User: The target is a bacterial DUF4258 domain-containing protein: MQVRFTVHALRKFALLRRHGVSVSKRQVVGAVEEPDRVDYSRLPLLIAQVGWDKRRVLRVVYKVEGGTKIVITFYPGMKSQYEKES

The starting binder is this nanobody: QLQLQESGPGLVKPSETLSLTCTVSGGSISDDEHVEGWIRQPPGKGLEWIGHIFVGEPPDYEPSLENRVTISVDTSKNQFSLKLSSVTAADTAVYYCARIDDDNGGQHRGQGTLVTVSS

Here is the predicted structure of the unmutated complex.
């Protein structure tokens, strides 16, 4: 399985770092490959979600093309907003 | 409040160029926190992402379409557009314009417009 990043997704690491959120490429790839859950409400885009810290999750927006997952963007979110089911 | 509206011809002849415009109201497309794009759904098939553009960055297109597709932005009219050249019957689909909020993954999508490629 192959994971690729758009130009915007690569820029997102620096954008988030400027706001005090340090996310590594390995963490984003890990989220897409082994998510805690996938939000399908935004098809054809998928949102992979994994725990980030005690209060937050990492959400990764991606699309699937020919067996390749292509990351478009990612952002932290509050668990209270995104974890309705345990 | 945010609304996206597709416009353009519903019938295009083979080998010609499909051209659609998306008009955005209730928000600005010059904001660097949003991604604008196009989706289509061929009859009896799932939704396909055609491509997207983030203002100030190169567009990212579906690889199978990248030689035929252009997505552009007109910030003065708060519009973005799709051109798909050399169309065939395989390009018949409902076309939707869409916007992705970069900070929460929200997707706003127009109602869709059917484009038929036919002689």
């Amino acid at each position: 399985m192959q994971v690729r990043f758009t130009v915007h997704a690569l820029r997102k690491f620096a954008l988030l770092r400027r706001h005090g959120v340090s996310v590594s490429k390995r963490q984003v790839v890990g989220a897409v490959e082994e998510p805690d859950r996938v939000d399908y409400s935004r098809l054809p885009l998928l949102i992979a979600q994994v725990g980030w810290d005690k209060r937050r999750v990492l959400r990764v927006v991606y699309k699937v093309e020919g067996g390749t997952k292509i990351v478009i963007t990612f952002y932290p979110g509050m668990k209270s907003q995104y974890e309705k089911e345990s | 409040q945010l609304q996206l509206q597709e416009s353009g011809p519903g019938l295009v002849k083979p080998s010609e160029t499909l051209s659609l415009t998306c008009t955005v109201s209730g928000g600005s497309i010059s904001d660097d926190e949003h991604v604008e794009g196009w989706i289509r759904q061929p009859p009896g098939k799932g939704l396909e992402w055609i491509g997207h553009i983030f203002v100030g960055e190169p567009p990212d297109y579906e690889p199978s379409l990248e030689n035929r597709v252009t997505i552009s932005v007109d910030t003065s009219k708060n519009q973005f557009s799709l051109k798909l050249s050399s169309v065939t019957a395989a390009d018949t689909a409902v076309y939707y314009c869409a916007r992705i909020d970069d900070d929460n993954g929200g997707q706003h999508r127009g109602q869709g417009t059917l484009v038929t490629v036919s002689s």

Where is the site?

Advisor: It spans the target's helical residues H8, R11, K12, L15, L16 and H19, strand residues including K63, E65 and I72 to Y75, and a loop from R42 to L45. Numbering runs sequentially along each chain, with no antibody scheme. Every structure and effect here is computed, and none rests on a binding measurement. Each candidate is compared with the parent, meaning the best design so far.

User: What does D60L in the binder's CDR2 do?

Advisor: Predicted affinity falls. The mutation replaces a negative charge with a hydrophobic side chain, but neither the starting nanobody nor this candidate can be placed reliably on the target, so no contact explains the drop.

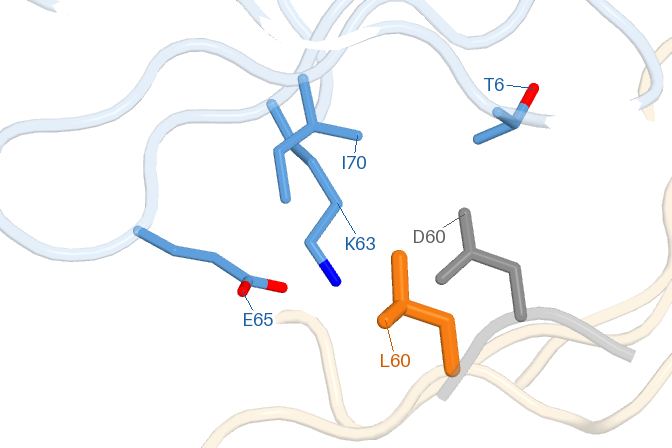
D60L is shown with target T6, K63, E65 and I70; in close-ups the old side chain is gray, the new one orange and the target's residues blue. Here and below, any dashes link polar atoms that lie close in one sampled model; only those that persist from model to model count as bonds in the text.

User: What about D32R, E57R and G106A, one in each CDR?

Advisor: The predicted effect is negative. Two acidic residues become basic and a glycine gains a methyl group. The binding mode remains uncertain, and the mutations' separate effects are unknown.

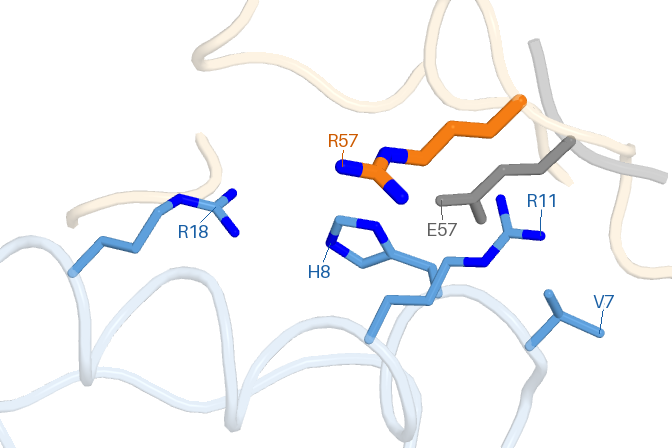
E57R appears with target V7, H8, R11 and R18.

User: And D60I with N104D and Q107G in CDR3?

Advisor: This candidate also lowers predicted affinity. CDR2 loses an acid, while CDR3 gains one and sheds a glutamine side chain. There is still no dependable interface to interpret.

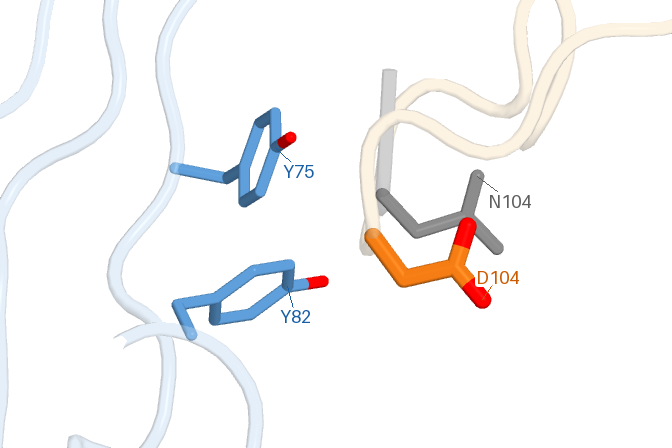
N104D is shown with target Y75 and Y82.

User: How does V35I in CDR1 fare alongside D60S and G105N?

Advisor: Predicted affinity drops. A slightly larger aliphatic residue at 35 and neutral polar residues at 60 and 105 leave the nanobody's placement unresolved.

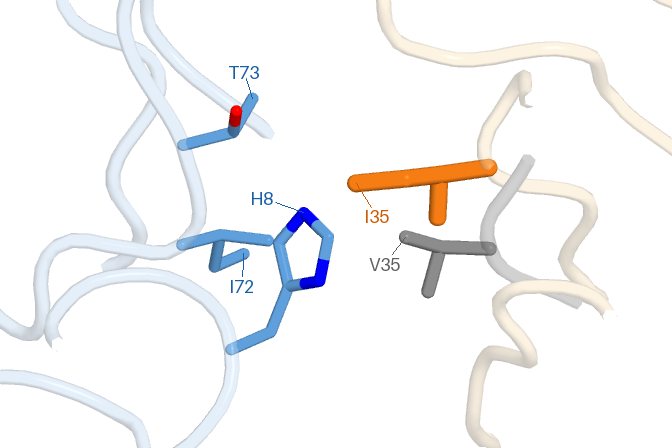
V35I is drawn with target H8, I72 and T73.

User: What happens with G105L alone?

Advisor: Its predicted effect is negative. Leucine allows fewer backbone shapes than glycine, which might constrain CDR3, but no trustworthy complex is available to support that idea. The starting sequence remains the parent.

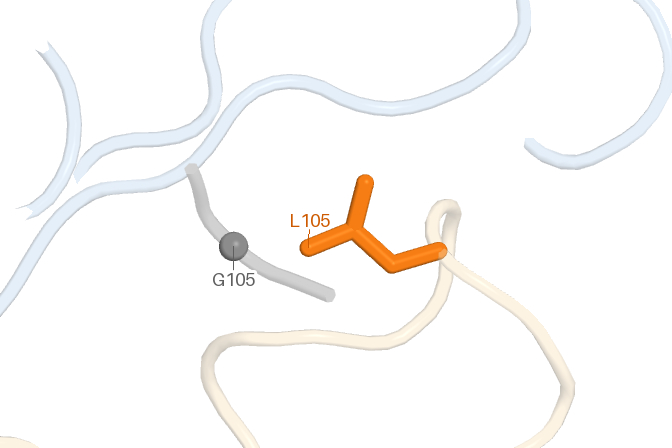
G105L is shown with the old binder laid onto the new pose and no target residue near enough to draw.

User: What about V35F?

Advisor: Predicted affinity rises sharply, and this candidate becomes the parent. The nanobody now has a well-defined placement, with F35 resting against target H8, I72 and T73. The ring probably fills the space between helix and strand in a way that the smaller valine and isoleucine cannot.

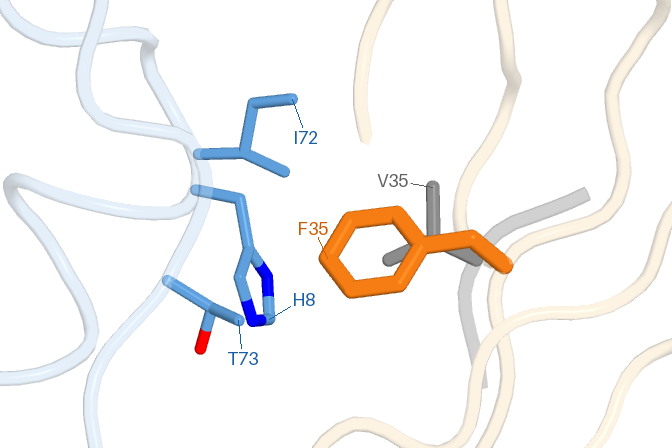
V35F appears with target H8, I72 and T73.

User: What does F35R do at that same position?

Advisor: The predicted effect is strongly negative. Arginine still reaches target H8 and I72 but loses T73. Elsewhere, binder D103 gains a salt bridge to target K12, while binder P58 and I100 lose their packing against target V7 and L45, respectively. A flexible, charged chain seems a poor substitute for the ring, so F35 stays.

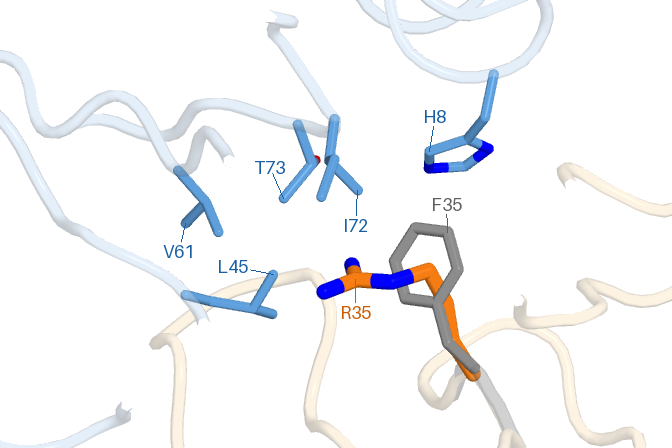
F35R is shown with target H8, L45, V61, I72 and T73.

User: And D102S in CDR3?

Advisor: Predicted affinity falls steeply. The parent's D102 hydrogen-bonds to target H8 and T73 and forms a salt bridge with K12. Serine keeps those hydrogen bonds but gives up the salt bridge and packing with K12. Although binder D103 pairs with that lysine instead, the charge appears to matter specifically at 102.

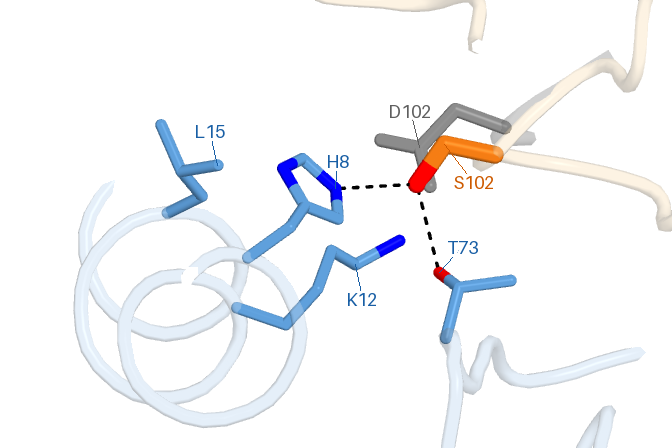
D102S is drawn with target H8, K12, L15 and T73.

User: How do G56D, E57H and D102W fare together?

Advisor: They cause a large fall in predicted affinity, and the binding mode becomes uncertain. In the parent, G56 makes a backbone hydrogen bond with target R11, while E57 forms a salt bridge with R11 and hydrogen-bonds to target H8. Removing the acids at 57 and 102 plausibly undoes the pairing with this basic helix, though no mutation can be blamed individually.

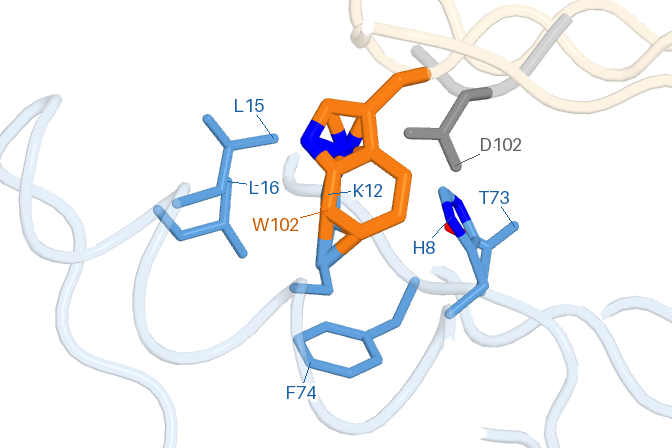
D102W appears with target H8, K12, L15, L16, T73 and F74.

User: What about D103F in CDR3?

Advisor: The predicted effect is negative. D103 only grazes target Y75, whereas phenylalanine lies against target L15 and H19. However, binder F35 loses its packing with target H8 and T73, and binder P58 leaves target V7. The new contacts may come at the expense of the fit around F35.

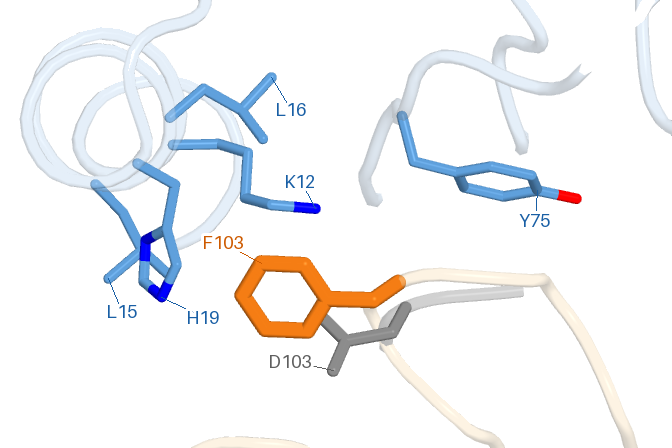
D103F is shown with target K12, L15, L16, H19 and Y75.

User: And D103W?

Advisor: Predicted affinity rises, and W103 joins F35 in the parent. Tryptophan covers target K12 and L16 as well as L15 and H19, and binder F35 keeps its contacts, although binder Q107 loses a hydrogen bond to the backbone of target R42. Since phenylalanine scores below aspartate here, aromatic character alone seems insufficient. The larger indole probably spans the helix face without unsettling F35.

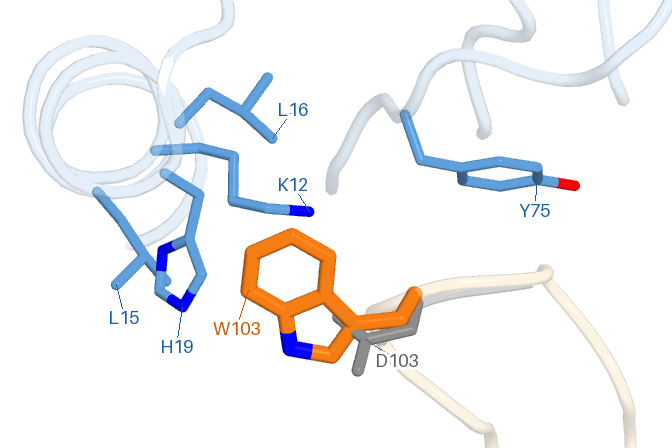
D103W is shown with target K12, L15, L16, H19 and Y75.

User: What does G106R do?

Advisor: Predicted affinity is essentially unchanged, so the parent keeps G106. Both glycine and arginine merely brush target R42, suggesting that a side chain at this CDR3 position has little to engage.

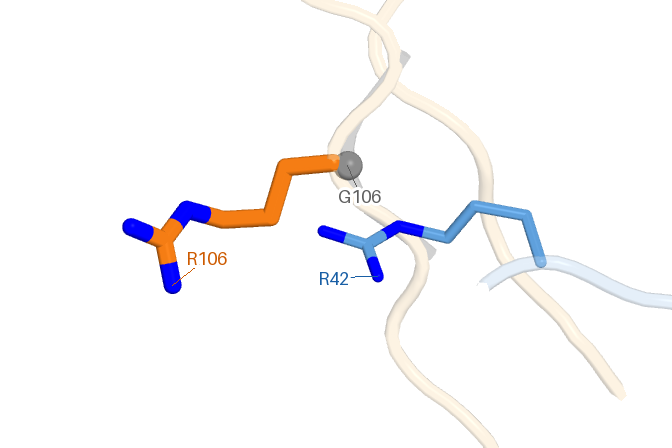
G106R is drawn with target R42.

User: What about H52V and F54N in CDR2, together with D102Q?

Advisor: The predicted effect is severely negative, and the candidate has no reliable placement. The parent's H52 sits against target I72 and its F54 against target H8. Both rings are removed, and glutamine cannot reproduce D102's salt bridge to target K12. That fits the D102S result, but the CDR2 mutations could contribute too.

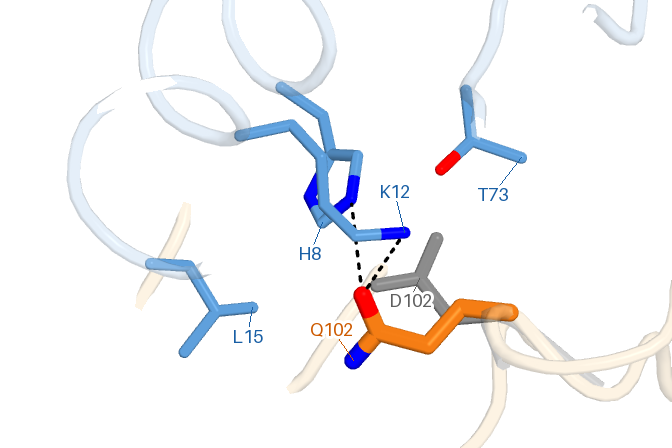
D102Q appears with target H8, K12, L15 and T73.

User: How about E36W in CDR1 with I100L and Q107M in CDR3?

Advisor: The predicted effect is positive, and all three pass into the parent. I100 scarcely reaches target L45, whereas L100 packs against it. Q107 only skims target R42 and L43, whereas M107 settles against R42 and L45. Position 36 makes no consistent target contact as either residue. Elsewhere, binder E62 meets target E65 and binder P58 leaves target V7. Better hydrophobic coverage of the target loop is a plausible explanation, though no candidate separates these mutations.

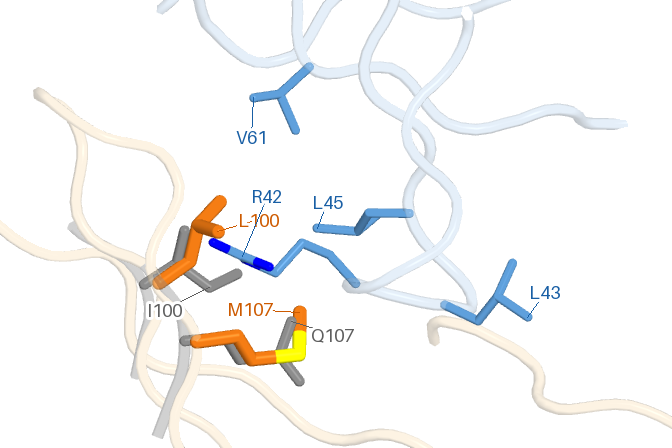
Q107M and I100L are shown with target R42, L43, L45 and V61.

User: What does F35S do to this parent?

Advisor: It lowers predicted affinity. Serine maintains none of the ring's contacts with target H8, I72 and T73, and binder H52 also comes away from I72. This suggests that F35 both fills space and supports neighbouring packing.

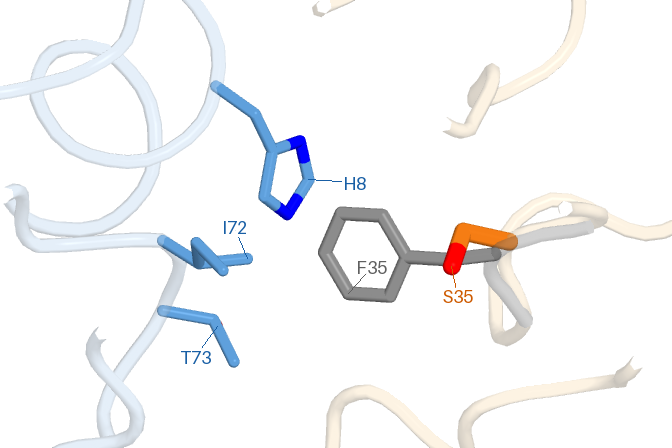
F35S is drawn with target H8, I72 and T73.

User: And F54Y?

Advisor: The predicted effect is about neutral, and F54 stays. Either ring lies against target H8, so the added hydroxyl appears to be tolerated without contributing much.

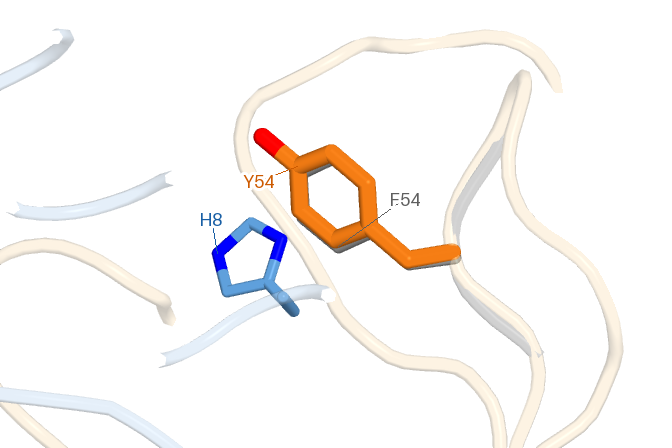
F54Y appears with target H8.

User: What if F54Y comes with F35M and E57A?

Advisor: Predicted affinity falls. Methionine retains target H8 and T73 but misses I72, and alanine gives up E57's hydrogen bond to target H8 and salt bridge to R11. Binder W49 shifts from target P44 toward K63 and I72, binder H52 leaves I72, and binder D60 loses its salt bridge to K63. Because F54Y alone is neutral, F35M, E57A or both are the likelier cause.

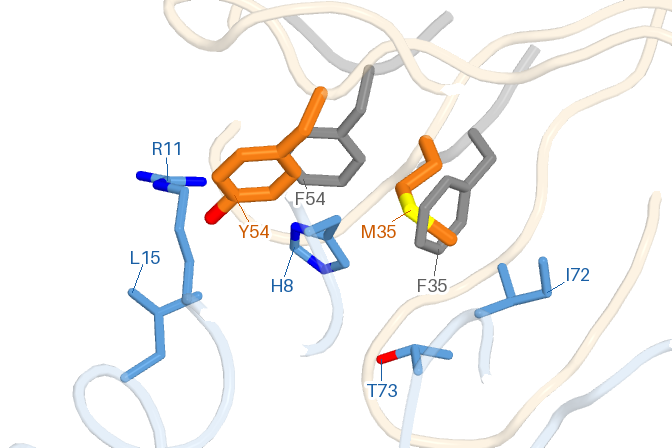
F35M and F54Y are shown with target H8, R11, L15, I72 and T73.

User: What about D60Y?

Advisor: Predicted affinity holds roughly level, so the parent keeps D60. Aspartate touches target T6 and forms a salt bridge with K63; tyrosine packs against T6, K63 and I70. Binder E62 takes over the salt bridge, while binder W49 and P58 gain contact with target K63 and V7, respectively. These gains may simply offset the lost pairing.

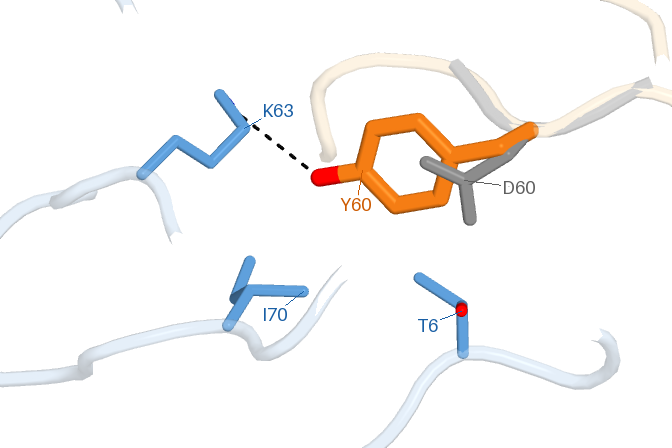
D60Y is drawn with target T6, K63 and I70.

User: Which design comes out best overall?

Advisor: The one carrying V35F, E36W, I100L, D103W and Q107M. Its predicted affinity is far above that of the start, and its interface is modelled with confidence.

Its sequence is: QLQLQESGPGLVKPSETLSLTCTVSGGSISDDEHFWGWIRQPPGKGLEWIGHIFVGEPPDYEPSLENRVTISVDTSKNQFSLKLSSVTAADTAVYYCARLDDWNGGMHRGQGTLVTVSS

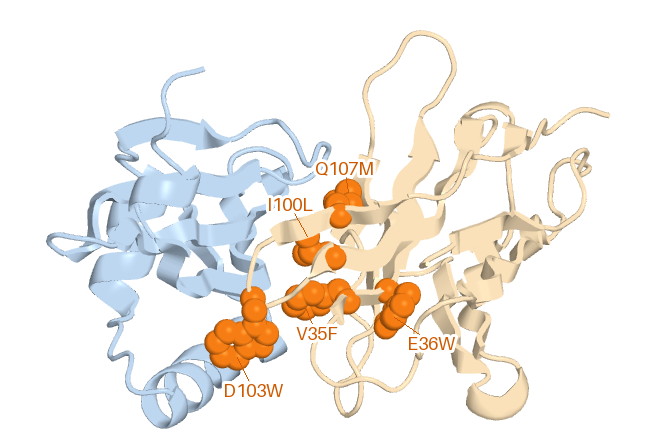
The whole final complex shows the target in pale blue and the binder in pale orange, with side chains that differ from the start as orange spheres.

User: What does this target want from a binder?

Advisor: The predictions favor phenylalanine at binder position 35, against target H8, I72 and T73, supported by binder H52 and either phenylalanine or tyrosine at 54. They favor acids facing the basic helix: most clearly aspartate at 102 for target K12, and probably glutamate at 57 for target R11. At binder position 103, tryptophan suits the helix face running from target K12 to H19.

Around target L45, they favor leucine at binder position 100 and methionine at 107, with the caveat that these arrive together with W36. The binder's framework residues I39, L47 and W49 add hydrophobic packing along target L43 to L45. Binder N104 and G105 make backbone hydrogen bonds with target Y75, and G105 also with target R42. There is some freedom in the binder at 60, which accepts aspartate or tyrosine, and at 106, which accepts glycine or arginine.

The predictions argue against a small or charged residue at binder position 35, removing the acid at 102, and phenylalanine at 103, where new contacts come with a loss of packing at F35.